# Nanobody design against a PRC-barrel domain-containing protein

A leucine in a surface loop is the landmark of this site on the target, a bacterial PRC-barrel domain-containing protein. Near it, a short helix offers another leucine and an aspartate. All structures and binding effects described here are model predictions, and experiments might show otherwise.

Target sequence: MTHERKWQESIQVGFQVFDRDGGAEFGAVRDVCPAGRLELLVNIENGGDHCIPLDAIVDVHSEKVIVDAARLAPAVRHAIAHAHDAERPGL

Starting nanobody: EVQLVESGGGLVQPGGSLTLSCAASGFPISDVTMAWYRQAPGKKRELVAFILSNGITMYMDSVKGRFTISRDNAKNSVYLQMNSLRAEDTAVYYCAAYDYDEDEMSWGQGTLVTVSS

Co-folded model of the target and the binder:
Amino acid sequence: MTHERKWQESIQVGFQVFDRDGGAEFGAVRDVCPAGRLELLVNIENGGDHCIPLDAIVDVHSEKVIVDAARLAPAVRHAIAHAHDAERPGL
Amino acid sequence: EVQLVESGGGLVQPGGSLTLSCAASGFPISDVTMAWYRQAPGKKRELVAFILSNGITMYMDSVKGRFTISRDNAKNSVYLQMNSLRAEDTAVYYCAAYDYDEDEMSWGQGTLVTVSS
């Protein structure tokens, strides 16, 4: 018997993407399940397009996608960490 | 070797029900996103439903409320309960597994579902 848990709405292009641990949006959905793959294509601010697994998504509501960024590949976490570099000292 | 084997397809009347099964071997499904796809004659293969490792499910709009995907990690199996079947559900149904770390999809051979009077 499956657990019937669902997100509050279907994911669409343009939804804002956030880390579950807080912070400003780091990106926006560019494509959902591209080519039928079980991934989300996300444009990360100042970091380009990255695929993330659907398994990293913890909720979808109010046109927002909430992800567990700690579960993402190191390159993706690096891009998220630098999404707002224009607001930090240049080190 | 990774294998996915679907079963449970057949001929059913409109309004009827079927349960599809997918037995996985060569890997445990417990940490893997599992999905069902279907391909109707003359159409592209389309995603029907998926179930994440944490149990969250999603369905295409045309099957929502009629189909239920589930997993049984102890039996290494995934299921698709199909109710209130319609002629447009006629298709070959494929079980799929996605390994994000290897960026690979694994596919079964498919099981045919025919909904006809």

Residues are numbered sequentially along each chain, without an antibody scheme. The loop leucine, target L38, is initially surrounded by binder T33 and A35 (CDR1), L47 (framework), F50 (CDR2) and Y98 (CDR3). The helix carries target L54 and D55. Each round modifies the baseline, the best design so far, and is compared with it.

## Round 1: F50->R + I51->N + I56->K + D103->E

Following these changes, the binder is predicted to bind the target far more weakly. In the baseline, F50 lies against target W7, L38 and L54, and I56 against target R5 and W7. The variant cannot be placed reliably, but putting positive charges on this largely hydrophobic surface is a plausible cost.

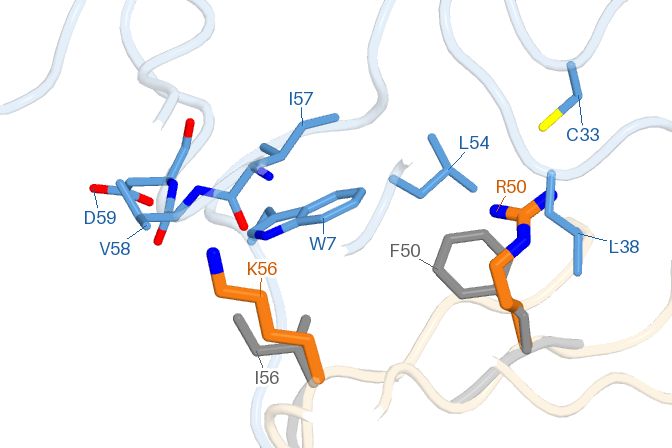
F50->R and I56->K overlaid on the earlier pose, with old side chains gray, new ones orange, and target residues, including W7, L38 and L54, blue. In every panel, a dashed line is a polar contact in that particular model; the description keeps to bonds found in a majority of the models.

## Round 2: A35->F + G55->Q

With A35->F + G55->Q, the modelled grip on the target is much worse. Binder A35 touches target L38, whereas G55 in CDR2 only grazes target R5. No dependable pose emerges; phenylalanine may overfill the space that alanine occupies.

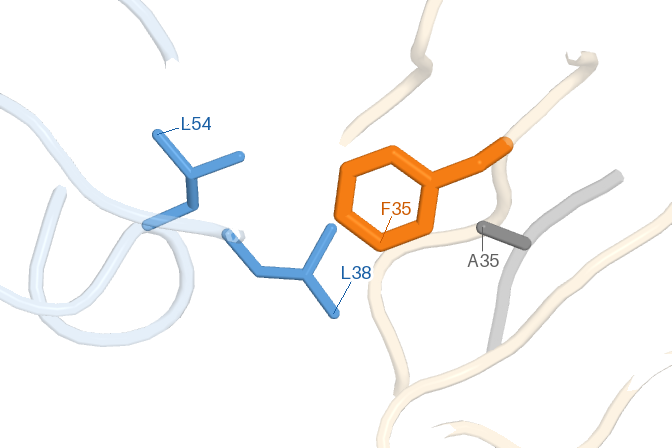
A35->F beside target L38 and L54.

## Round 3: V32->Y + G55->Y + I56->E + Y98->I

Following these changes, the target is expected to be bound far worse than by the baseline. Isoleucine cannot reproduce binder Y98's hydrogen bond to target E39, and glutamate replaces a hydrophobic neighbour of target W7. Either could matter, although the new geometry is uncertain.

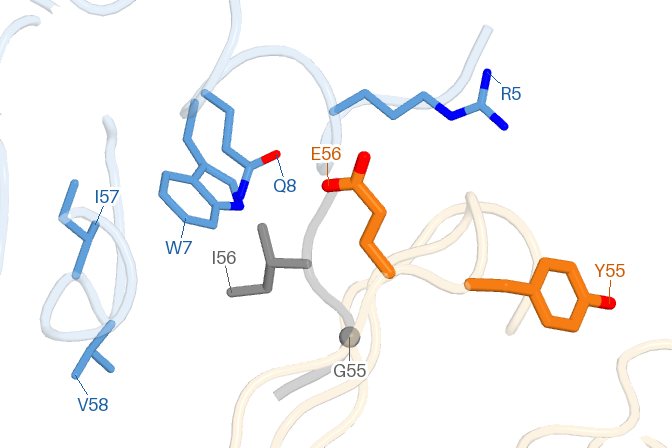
I56->E and G55->Y near target R5, W7 and Q8.

## Round 4: I56->Q + T57->L + M58->L + D103->E

Predicted binding under these changes is impaired. Binder I56 and M58 originally rest on target W7, and D103 in CDR3 forms a salt bridge with target R37. Glutamate keeps that charge, so altered CDR2 packing may be responsible, but there is no trustworthy pose to check.

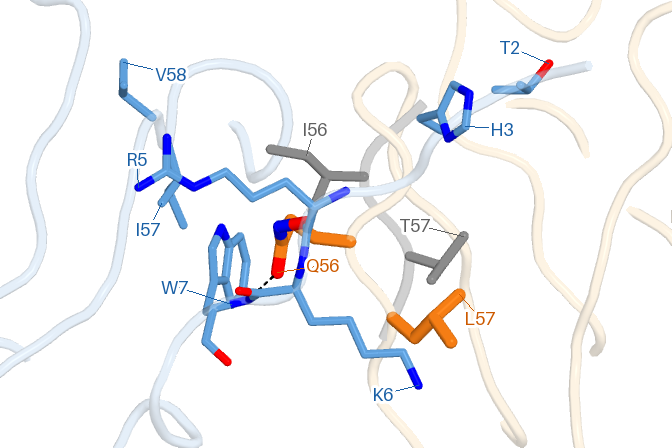
I56->Q and T57->L near target R5, K6 and W7.

## Round 5: A35->Y + L52->D + S53->Y + G55->Y

Following these changes, the binder is computed to bind much more weakly. Binder L52 covers target L54 and D55, so an aspartate there could lose hydrophobic contact and repel D55. Tyrosine at position 35 may also crowd target L38. The variant's placement is unresolved.

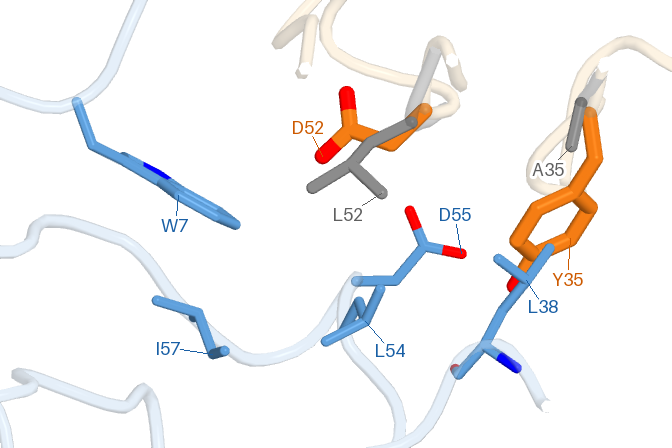
L52->D and A35->Y overlaid on the earlier pose, with target L38, L54 and D55.

## Round 6: A35->R + D103->E

With A35->R + D103->E, the binder is predicted to grip the target far worse. No reliable complex results. Replacing the methyl group beside target L38 with a long, charged side chain seems likelier to be harmful than lengthening an acid.

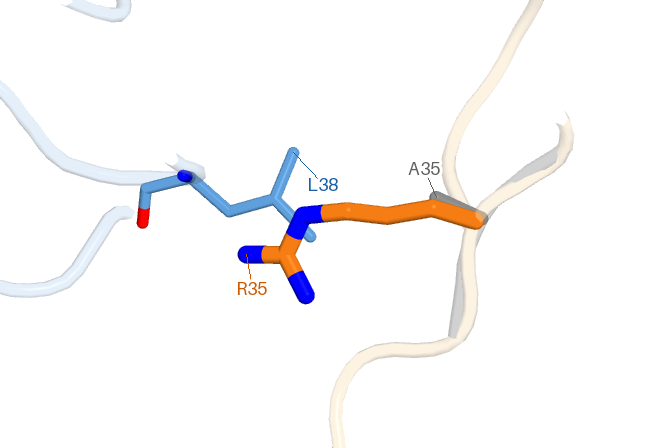
A35->R overlaid on the earlier pose beside target L38.

## Round 7: D31->S + T33->V

Following D31->S + T33->V, the target is expected to be bound better than by the baseline, until now the starting design. In CDR1, valine keeps threonine's contact with target L38 and exchanges its hydrogen bond to target D55 for packing. Binder S31 brushes D55, where D31 had no stable contact, so removing a nearby negative charge may also help.

The salt bridge from binder D103 to target R37 disappears, as does D103's unfavourable proximity to target E39. Both changes are carried forward, with their separate contributions unknown.

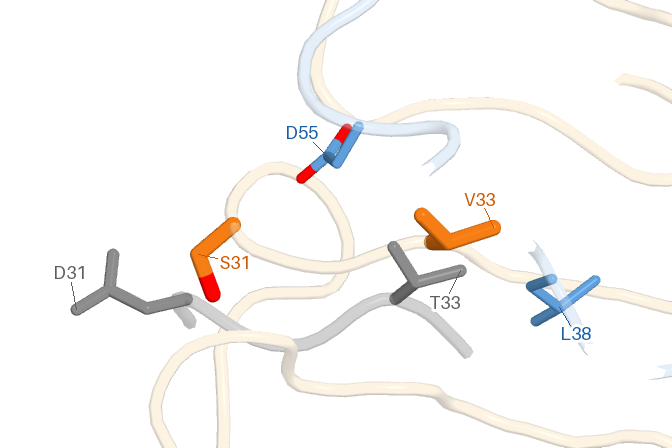
T33->V and D31->S with target L38 and D55.

## Round 8: A35->L + S53->M + N54->I + Y100->W

Modelled binding under these changes is severely impaired. In CDR3, W100 reaches target L38, L54 and D55 as well as P53, the tyrosine's partner. However, the binder shifts, M53 loses serine's hydrogen bonding to target D55, and binder V33 leaves target L38 and D55. The added bulk apparently displaces more useful contacts than it creates.

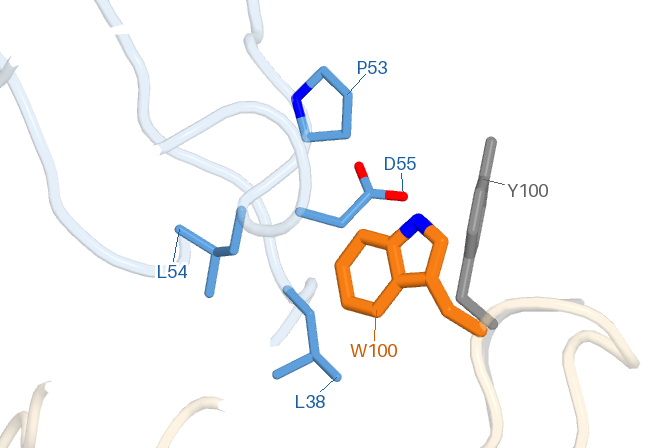
Y100->W with target L38, P53, L54 and D55, the old binder overlaid on the new pose.

## Round 9: L52->T + N54->L + Y98->M + E102->I

Following these changes, the binder is predicted to bind more strongly. Binder position 54 trades a hydrogen bond to the backbone of target I57 for hydrophobic contact with V58 on a target strand. T52 still meets target L54, M98 still meets target L38, and position 102 remains without a lasting contact.

As the pose adjusts, binder V33 moves from target L38 to target L54, and Y100 gains hydrogen bonds to the backbones of those leucines. Flexible methionine and smaller threonine may permit this fit. All four changes enter the baseline.

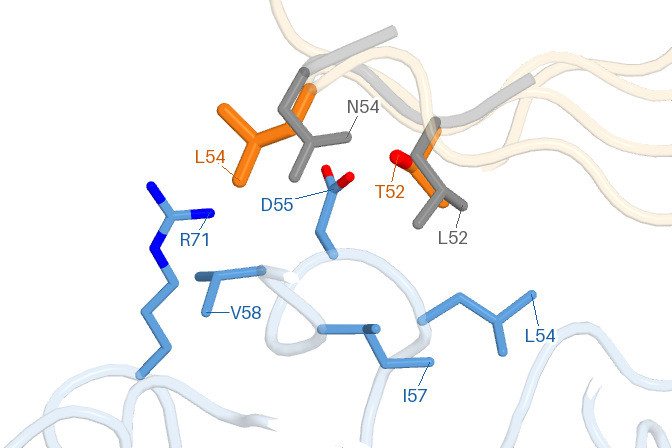
N54->L and L52->T with target L54, D55, I57 and V58.

## Round 10: S31->K + V33->A + L54->Y + Y100->L

With these changes, the computed grip is much worse. Binder L100 still touches target P53 but lacks tyrosine's hydroxyl, and the hydrogen bonds to the target backbone vanish. A33 no longer reaches target L54. These losses seem to outweigh new hydrogen bonds from binder Y54 to target R71 and from A33's backbone to target D55.

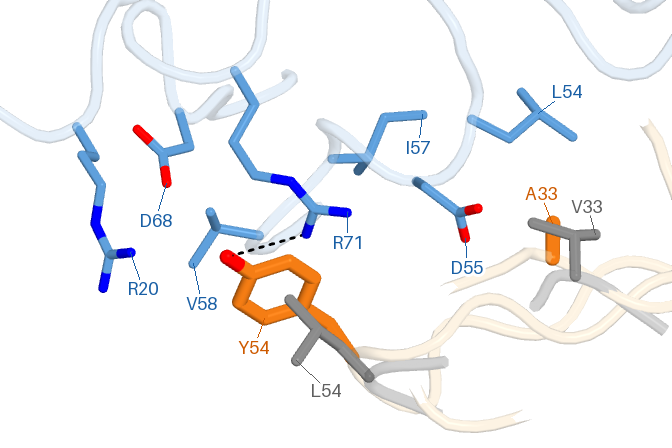
L54->Y and V33->A with target L54, D55, V58 and R71.

## Round 11: L54->N + M98->Y

Following L54->N + M98->Y, the target is expected to be bound worse than by the baseline. This partial reversal restores the hydrogen bond to target I57 in place of packing on target V58, while binder Y100 loses its bonds to the target backbone. At least one of binder L54 and M98 therefore probably contributes to the gain in round 9.

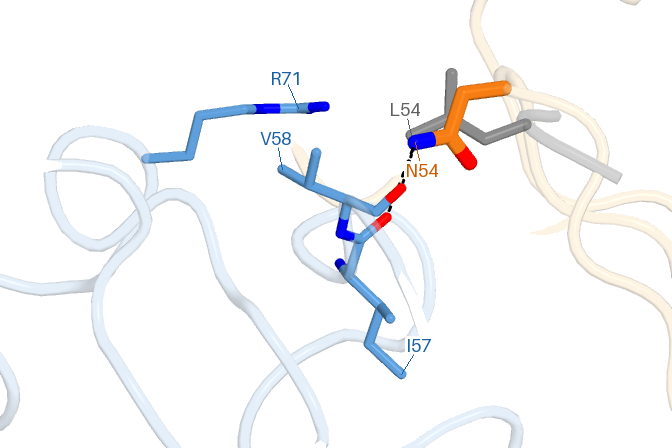
L54->N with target I57, V58 and R71.

## Round 12: V33->T + M98->Y

Predicted binding under V33->T + M98->Y is greatly impaired. Threonine regains hydrogen bonding to target D55 but gives up valine's packing against target L54. Binder Y100 again loses its bonds to the target backbone, which implicates M98->Y, shared with round 11. The larger drop here suggests that position 33 also prefers a nonpolar side chain.

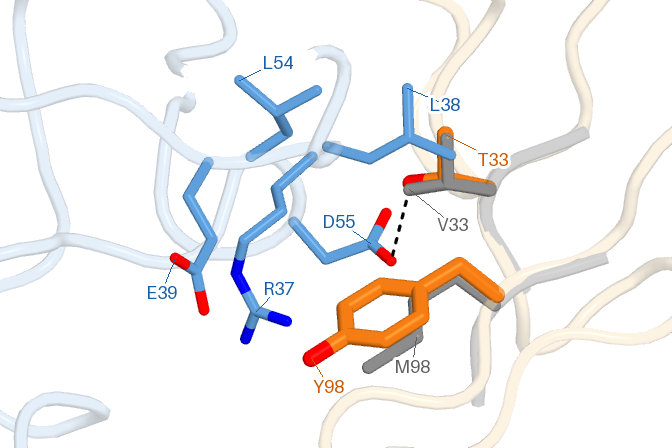
V33->T and M98->Y with target L38, L54 and D55.

## Round 13: V33->Y + Y100->L

Following V33->Y + Y100->L, the binder is modelled to bind far more weakly. Tyrosine may be too large for valine's place against target L54 and D55, and a leucine side chain cannot supply binder Y100's hydrogen bonds. The pose is too uncertain to confirm either explanation.

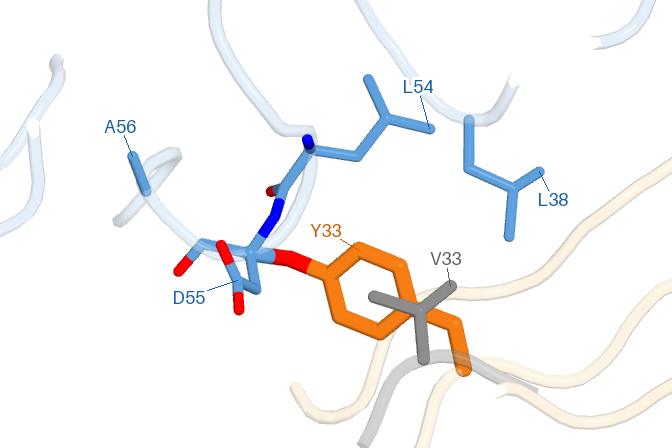
V33->Y with target L38, L54 and D55.

## Round 14: V32->Y + M98->F

With V32->Y + M98->F, the binder is predicted to grip much worse. Binder position 32 still only skims target D55, and F98 still contacts target L38. Y100 loses its packing on target D55, but the contacts do not explain so large a decline.

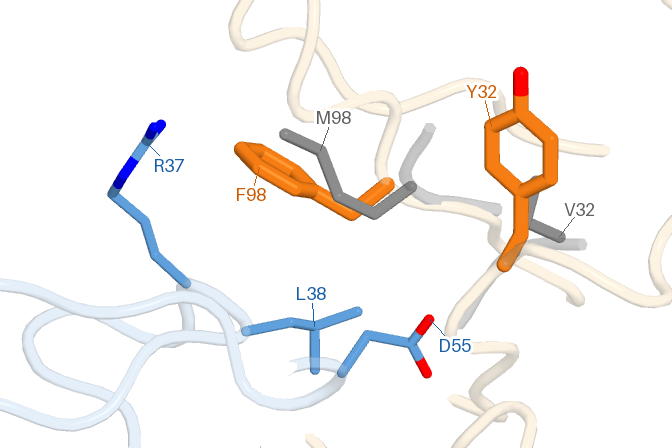
M98->F and V32->Y with target R37, L38 and D55.

## Round 15: A35->G + F50->L + L54->F + M105->N

Following these changes, the target is expected to be bound far less well than by the baseline. Binder A35, F50 and M105 (CDR3) all touch target L38, and none of their replacements does. The binder shifts, and although F54 adds contact with target R71, opening the hydrophobic enclosure around L38 probably dominates.

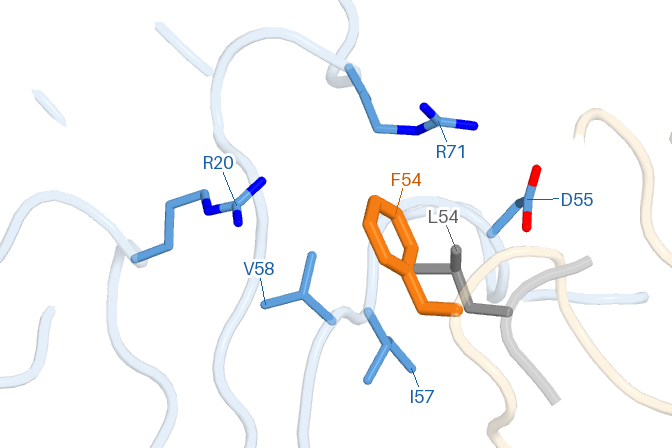
L54->F with target I57, V58 and R71.

## Round 16: V32->D + T52->Y + S53->T + G55->N

Computed binding under these changes is sharply impaired. Binder Y52 leaves target L54 and hydrogen-bonds to the backbone of target D55 and I57. In the altered pose, T53 loses serine's bonds to target D55, binder L54 leaves target V58, and Y100 loses its bond to target L38. The large ring may push CDR2 out of position.

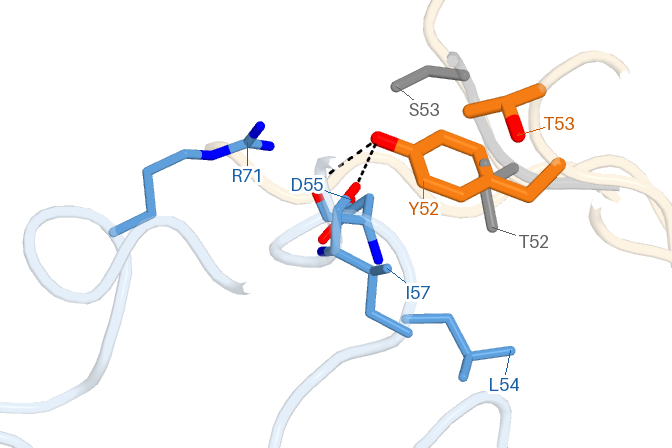
T52->Y and S53->T with target L54, D55 and I57.

## Round 17: V33->K + M105->V

Following V33->K + M105->V, the binder is predicted to bind much more weakly. Lysine could in principle pair with target D55, but may fit poorly where valine lies against the helix. The shorter V105 may also fall short of target L38. Without a credible pose, both explanations remain tentative.

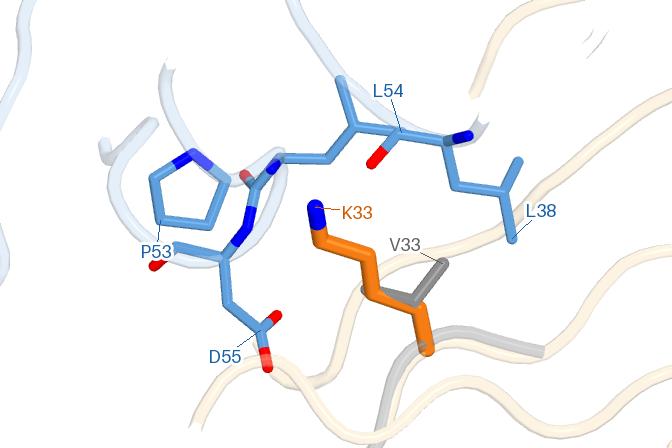
V33->K overlaid on the earlier pose, with target L38, P53, L54 and D55.

## The design carrying D31->S + T33->V + L52->T + N54->L + Y98->M + E102->I

The best design is that of round 9, which includes the changes of round 7. It is predicted to bind far better than the starting nanobody, and its interface is modelled with moderate confidence.

Final sequence: EVQLVESGGGLVQPGGSLTLSCAASGFPISSVVMAWYRQAPGKKRELVAFITSLGITMYMDSVKGRFTISRDNAKNSVYLQMNSLRAEDTAVYYCAAMDYDIDEMSWGQGTLVTVSS

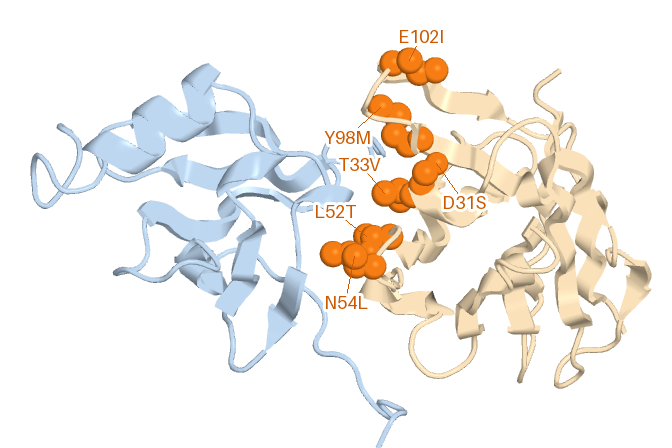
The final complex, with the target pale blue, the binder pale orange and side chains that differ from the start as orange spheres.

## What the target wants from a binder

The predictions favor a hydrophobic enclosure for target L38, built from small A35, aromatic F50, and flexible L47, M98 and M105. Beside it, framework Y37 hydrogen-bonds to the backbone of target G36.

At the target helix, they favor compact binder residues: V33 and T52 against target L54, and S53 hydrogen-bonding to target D55. Binder Y100 links loop and helix, lying against target P53 and D55 while bonding to the backbones of target L38 and L54. A leucine at binder position 54 extends the hydrophobic contact to target V58.

The predictions disfavor designs with larger residues at binder position 35, aromatic rings at 98, charges at 33, 50 or 52, or replacements for S53 or Y100. Because every round combines changes, these preferences are inferred rather than isolated. New contacts at the edge of the site do not appear to repay disturbing the fit around target L38, L54 and D55.